The target is a probable chorismate pyruvate-lyase from Pseudomonadota.

Target sequence: MKIRSSPFPFRAAWLPKPPASGAYRHWLVDNGSLTQRLRKHCAAFSVERVRQRWARPLPDEAMLLRMRPHERALLREVSLCCDGVQVVFAHSVLPRNSLRGAWHNLGRLGAKPLGAALFAHPEVVRTPLAFRKILPRHALYARAVEHLTERPACLWARRSVFMLHNAPILVTEVFLPGVLE

Starting nanobody, numbered sequentially along the chain: QVQLQESGGGLVQAGGSLRLSCAASGRTSSIASMGWFRQAPGKEREFVAAVLWESGVTYYADSVKGRFTISRDNAKNTVFLQMNSLKPEDTAVYYCAGLVEYTNTADQGKYDYWGKGTQVTVSS

Co-folded model of the target and the binder:
Amino acid sequence: MKIRSSPFPFRAAWLPKPPASGAYRHWLVDNGSLTQRLRKHCAAFSVERVRQRWARPLPDEAMLLRMRPHERALLREVSLCCDGVQVVFAHSVLPRNSLRGAWHNLGRLGAKPLGAALFAHPEVVRTPLAFRKILPRHALYARAVEHLTERPACLWARRSVFMLHNAPILVTEVFLPGVLE
Amino acid sequence: QVQLQESGGGLVQAGGSLRLSCAASGRTSSIASMGWFRQAPGKEREFVAAVLWESGVTYYADSVKGRFTISRDNAKNTVFLQMNSLKPEDTAVYYCAGLVEYTNTADQGKYDYWGKGTQVTVSS
Repeated sequence: MKIRSSPFPFRAAWLPKPPASGAYRHWLVDNGSLTQRLRKHCAAFSVERVRQRWARPLPDEAMLLRMRPHERALLREVSLCCDGVQVVFAHSVLPRNSLRGAWHNLGRLGAKPLGAALFAHPEVVRTPLAFRKILPRHALYARAVEHLTERPACLWARRSVFMLHNAPILVTEVFLPGVLE
Repeated sequence: QVQLQESGGGLVQAGGSLRLSCAASGRTSSIASMGWFRQAPGKEREFVAAVLWESGVTYYADSVKGRFTISRDNAKNTVFLQMNSLKPEDTAVYYCAGLVEYTNTADQGKYDYWGKGTQVTVSS
């Protein structure tokens, strides 16, 4: 898979490295398939709590994908689980033009892993990973912890854009404390 | 280990169809995807199609899009290649291959298991 450099948006909120991320660091910086790594790490890997809806992405997500301000995308959110324990909250933005074009067969994945399908494509190019500490006021925090019994003080997230023939898909992965167990 | 057995090759006239099958046996639970590659005389082996085992998502080389369809039957550990509108340029030995790693399905160097191949000959 080719990795193409991507212009970061105008802000430094998403960083090229995850400083002071502790035990999360080796998960965050791994450029390989997270799905594959979790299947090796977990005795029983599963994709759960699949939620898909047409909505406007977060403003910084729209800017990264070069979307118009009011343009809707398919937002796909899932829990990646290890032996029934949530370890990652995945939040993906799939623009309509991407699903009508180069990525036309992704809208019907159901509970199957999106990341595995993205990595498997012969012509896909992926931007470098960018990282962010997710604090309770961040829009992704509430969704990431929705089903946790205890709420962490902060979380770490990574994201990248998968590009196929100028058709982008944004994948954001928020790591939960369960991944460290 | 995994063993792969292709079948369904043969001679067909241009414009005709063939269906290749590849049966997998052994420890098939480790397989992430299955692919078809082909090698014509004097040419390098090239990617034809692949399917992700769990999701059923498919990928095709540009030269076969719209004419070939890959599918799988997980219960029988079998992958199929339906080849329609065949051209003389499709003449090759077709190989079934199994990939354990979730990676680029066209990267033949990453495939872990290979069948012996089946000859497809398309006459004009």

All structures and outcomes here are computed by comparing predicted complexes, and none is measured.

## Step 1: Y59M

The Y59M swap seems to hurt predicted binding badly. In the binder's CDR2, Y59 hydrogen-bonds to the backbone of target A117 and lies against A120, H121 and P122. Methionine has neither the hydroxyl nor the flat ring, and the variant finds no reliable pose, suggesting that tyrosine anchors this patch. The starting sequence remains the working design.

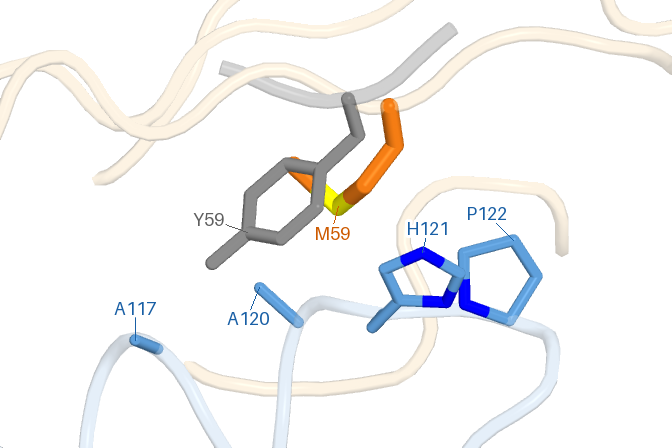
Y59M near target A117, A120, H121 and P122, with the old side chain gray, the new one orange and target residues blue. Dashes in these pictures mark polar contacts in a single prediction; the text goes by what most predictions agree on, which may be fewer bonds.

## Step 2: V57S and T105Y

In the V57S/T105Y variant, the modelled interaction is greatly weakened, and both swaps are dropped. Binder V57, in CDR2, only grazes target N105, L109 and A117. Binder T105, in CDR3, sits against target A120 and hydrogen-bonds to its backbone through both main chain and side chain. Tyrosine may be too large there, but no dependable complex emerges to separate the two effects.

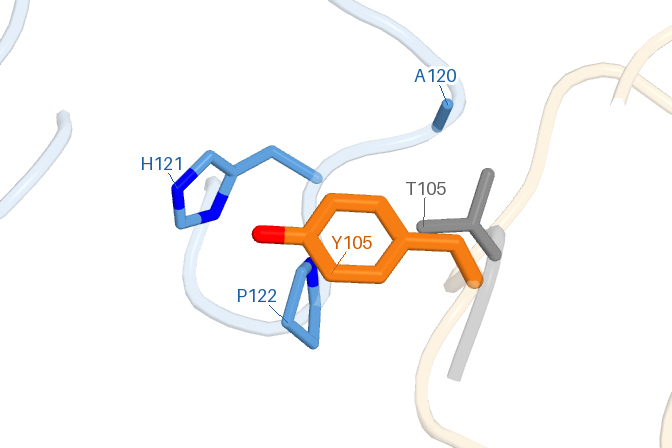
T105Y beside target A120, H121 and P122.

## Step 3: T105L

It would seem that T105L alone leaves predicted affinity far lower. Leucine adds bulk and lacks the hydroxyl that bonds to target A120, and the placement of the binder again becomes uncertain. The position probably needs a small hydrogen-bonding side chain, so threonine stays.

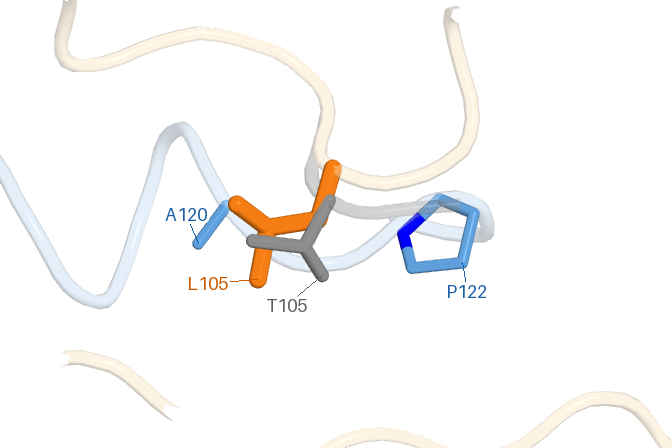
T105L beside target A120 and P122.

## Step 4: L52F and Y102D

With L52F and Y102D, predicted binding goes down sharply, and no credible pose remains. Binder L52, in CDR2, rests on target A117 and A120, where phenylalanine could be crowded. Binder Y102, in CDR3, covers target T35, Q36, R39 and A116, hydrogen-bonding to Q36 and R39. Aspartate would replace that broad surface with a small charged group. Either swap could be responsible, and neither is kept.

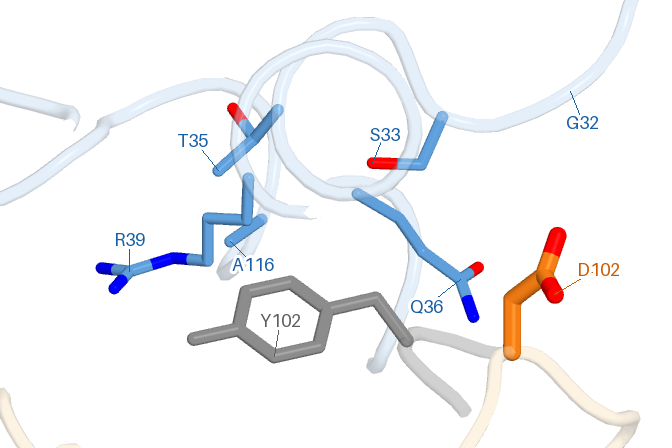
Y102D near target T35, Q36, R39 and A116, with the variant laid onto the earlier design's pose.

## Step 5: L52I and N104R

Should L52I and N104R be adopted, the target is expected to be held about equally tightly. Binder I52 keeps target A120 but loses A117. In CDR3, R104 gives up asparagine's hydrogen bond to the target P122 backbone, bonds instead to the backbones of F119 and V124, and lies along H121, P122 and V124. Elsewhere, binder V100 takes over from E101 in contacting target Q36. Gains and losses plausibly cancel, and the working design is unchanged.

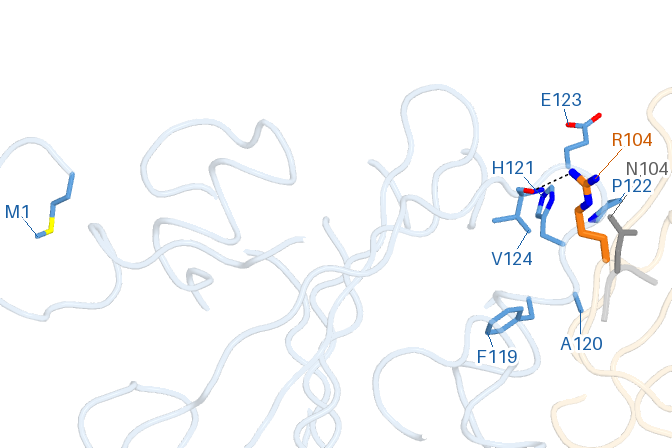
N104R near target F119, H121, P122 and V124.

## Step 6: V57F and D112N

The V57F and D112N swaps seem to help predicted binding. Where valine scarcely reached the target, binder F57 settles against target N105, L106, L109 and A117, a largely nonpolar patch suited to a ring. Binder position 112, in CDR3, makes no lasting contact with either side chain, and binder N104 loses its hydrogen bond to target P122. The new packing is the likelier cause, although removing a charge could contribute. Both swaps enter the working design.

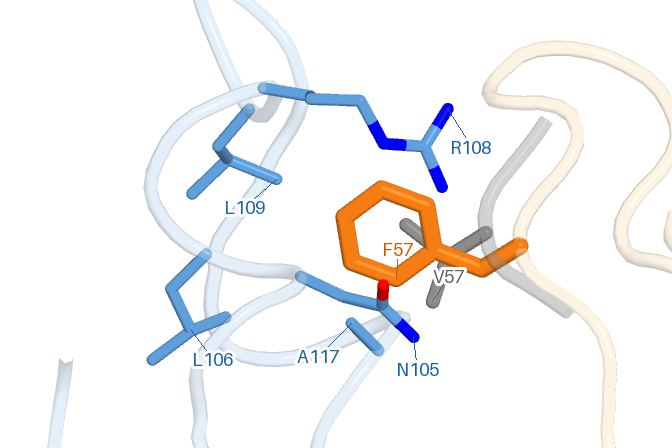
V57F beside target N105, L106, L109 and A117.

## Step 7: E54W and T103I

In the E54W/T103I variant, the computed interaction is much weaker, with no trustworthy pose. Binder E54, in CDR2, lightly brushes target R39 and K112, while T103, in CDR3, brushes F119 and A120. Such faint contacts do not explain the loss, though tryptophan removes a negative charge near two basic residues and both replacements need more room. Neither is retained.

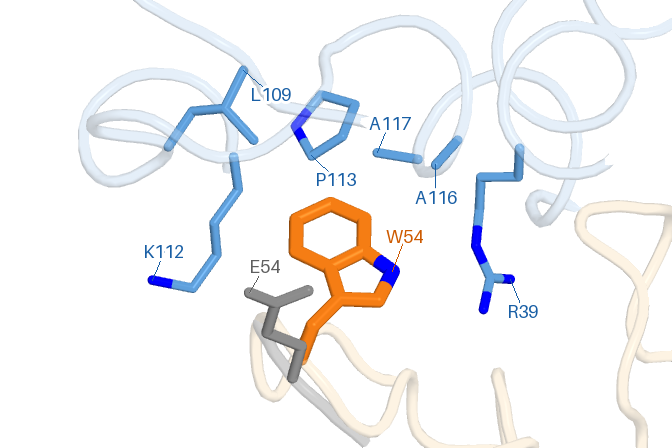
E54W near target R39, K112, P113 and A116.

## Step 8: Y59H and Y102D

It would seem that Y59H with Y102D leaves predicted affinity far lower. Histidine keeps a ring at binder position 59 but may be too short to bond to target A117. Aspartate again removes the binder surface that covers target Q36, R39 and A116. With no convincing pose, the loss cannot be apportioned, and both tyrosines stay.

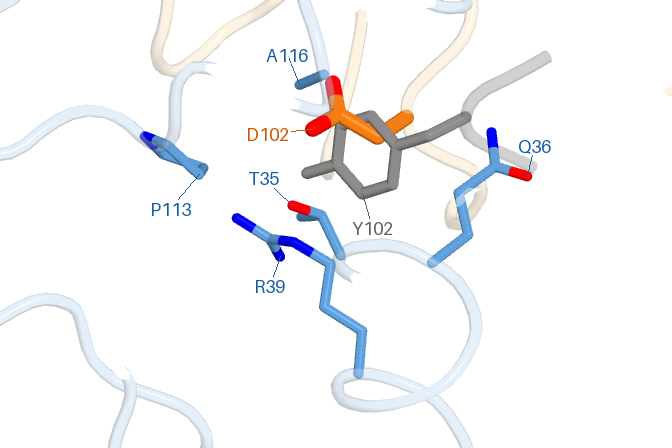
Y102D beside target Q36, R39 and A116.

## Step 9: S55F and E101D

With S55F and E101D, predicted binding goes up. In CDR2, S55 touched only target K112, whereas F55 lies on P113 and A116 and hydrogen-bonds to K112 through its own backbone. In CDR3, D101 keeps glutamate's contact with target Q36 and adds a hydrogen bond to it, along with a salt bridge to K40. Nearby, binder L52 shifts from target A117 to A116, and F57 trades target N105 for K112. Both nonpolar burial and charge pairing may contribute, and the pair is carried forward.

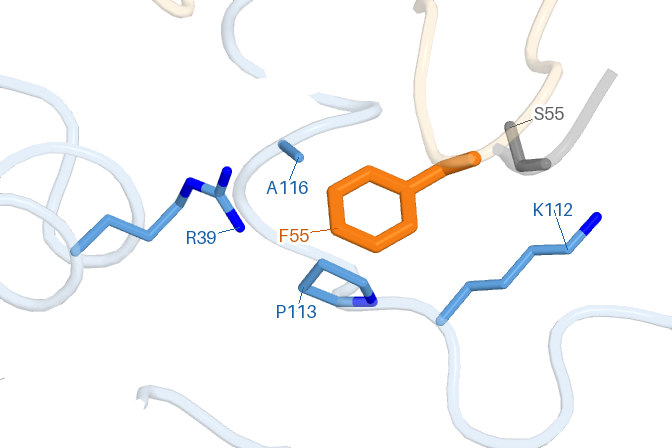
S55F near target K112, P113 and A116.

## Step 10: E54Y and F57I

Should E54Y and F57I be adopted, the target is expected to be held more weakly. Binder E54 now forms a salt bridge with target R39, which tyrosine reduces to simple packing. The smaller I57 keeps target K112 and A117 but no longer reaches L109. Binder D101 also loses its bonds to Q36 and K40. New contacts with target T35 and S33 apparently fail to compensate, and the working design stands.

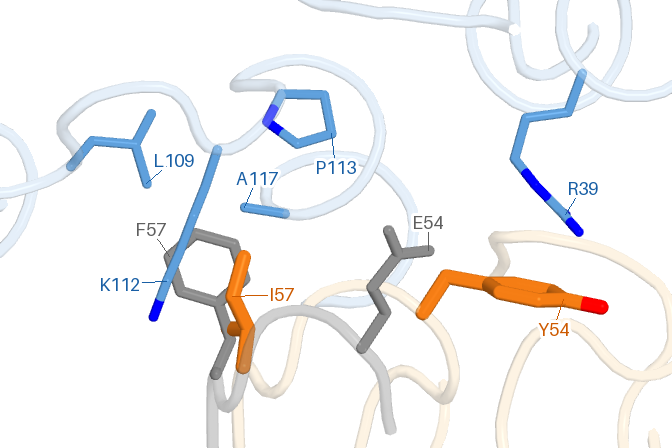
F57I and E54Y near target R39, L109, K112 and A117.

## Step 11: Y102L and T103V

The Y102L and T103V swaps seem to improve predicted binding. Binder L102 keeps target Q36 and A116 and picks up S33, while giving up T35 and R39. Binder V103, like threonine, only skims target F119 and A120, and D101 loses its hydrogen bond to Q36. The contacts do not readily explain the gain, but they show that tyrosine's bond to R39 is dispensable in the model. Both swaps join the working design.

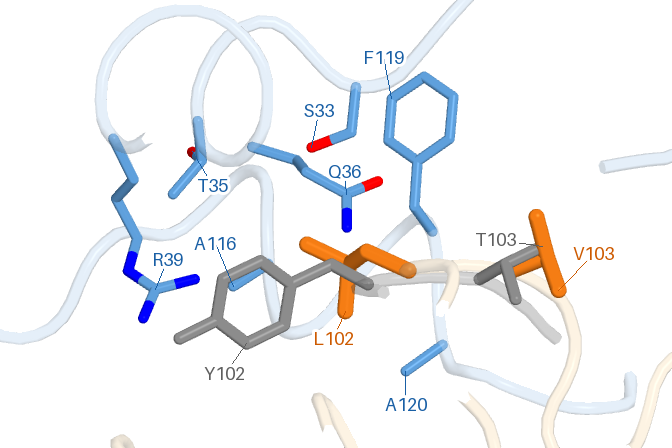
Y102L and T103V near target S33, Q36, A116, F119 and A120.

## Step 12: F57N and D101S

In the F57N/D101S variant, the modelled interaction is severely weakened and the pose becomes unreliable. Asparagine puts a small polar group where the binder's ring covered target L109, K112 and A117. Serine removes the charge from binder D101, which here makes only a glancing contact with target Q36. Losing the ring looks the more costly change, though it is not tested alone. Both swaps are discarded.

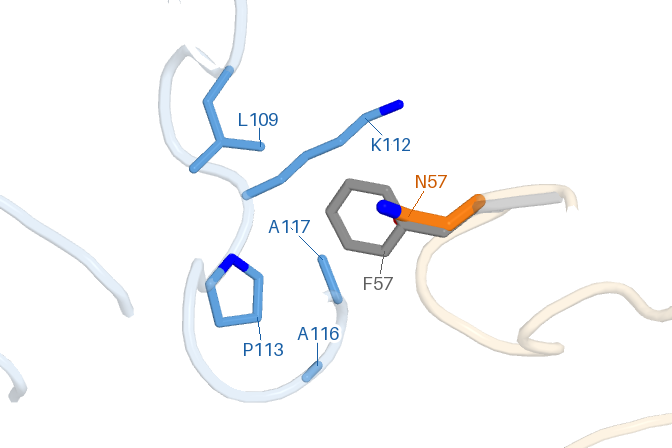
F57N near target L109, K112 and A117, with the variant laid onto the earlier design's pose.

## Step 13: Y59S and N104T

It would seem that Y59S with N104T leaves predicted affinity much lower, with no well-defined complex. Serine is probably too short to reproduce tyrosine's contacts with target A117 and A120 through P122. Threonine may disturb the bonds that binder N104 now makes to the backbones of target F119 and P122. The result of Y59M makes position 59 the stronger suspect, and neither swap is kept.

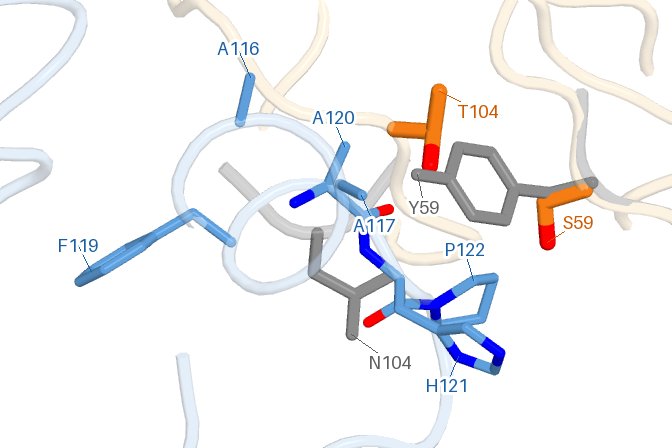
Y59S and N104T near target A117, F119, A120 and P122, with the variant laid onto the earlier design's pose.

## Step 14: L102I

With L102I, predicted binding goes up. Binder I102 retains target S33, Q36 and A116 and adds T35, although its backbone bond to Q36 is lost. The two side chains are isomers, so the gain probably reflects shape, with branching nearer the backbone fitting this site better. The swap enters the working design.

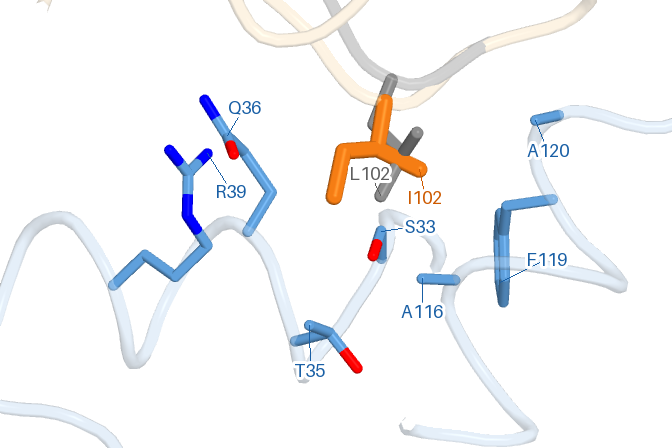
L102I beside target S33, T35, Q36 and A116.

## Step 15: Y59W and D101A

Should Y59W and D101A be adopted, the target is expected to be held less tightly. Binder W59 still covers target A120, H121 and P122 and touches A117, but loses the hydrogen bond to it. Alanine removes the salt bridge that binder D101 makes with target K40 in this working design, and L52 slips off A120. A large ring apparently preserves the pose, but the two lost polar bonds may each cost something. Both swaps are dropped.

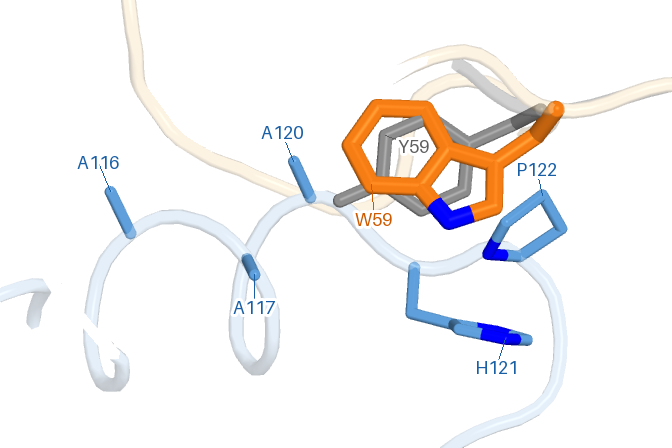
Y59W beside target A117, A120, H121 and P122.

## The resulting design

The best design is that of step 14, carrying S55F, V57F, E101D, Y102I, T103V and D112N. It is predicted to bind far better than the start, with a confidently modelled interface.

Final sequence: QVQLQESGGGLVQAGGSLRLSCAASGRTSSIASMGWFRQAPGKEREFVAAVLWEFGFTYYADSVKGRFTISRDNAKNTVFLQMNSLKPEDTAVYYCAGLVDIVNTADQGKYNYWGKGTQVTVSS

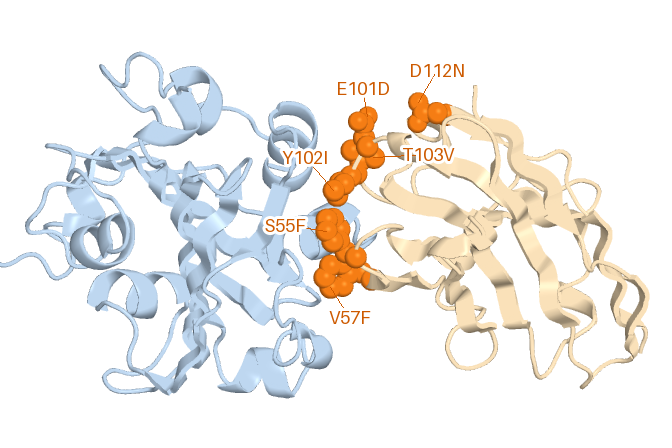
The whole final complex, with the target pale blue, the binder pale orange and side chains that differ from the start as orange spheres.

## What the target wants

The predictions favor a binder that covers the target's surface from L109 to P122 with nonpolar side chains while hydrogen-bonding to its exposed backbone. The best-supported anchors are binder Y59, with its ring and its bond to target A117, and the small T105, which bonds to A120. Phenylalanines at binder positions 55 and 57, each introduced alongside another swap, cover target L109, K112, P113, A116 and A117.

Against target S33, T35 and Q36, the predictions favor a branched nonpolar residue at binder position 102, with isoleucine ahead of leucine. Acidic residues at binder positions 54 and 101 complement target R39 and K40, although these salt bridges come and go between models.

The changes to avoid are replacing Y59, enlarging T105, shrinking F57, placing aspartate at 102 and removing the acids at 54 or 101. Only the first two rest on single swaps, so the others are less certain.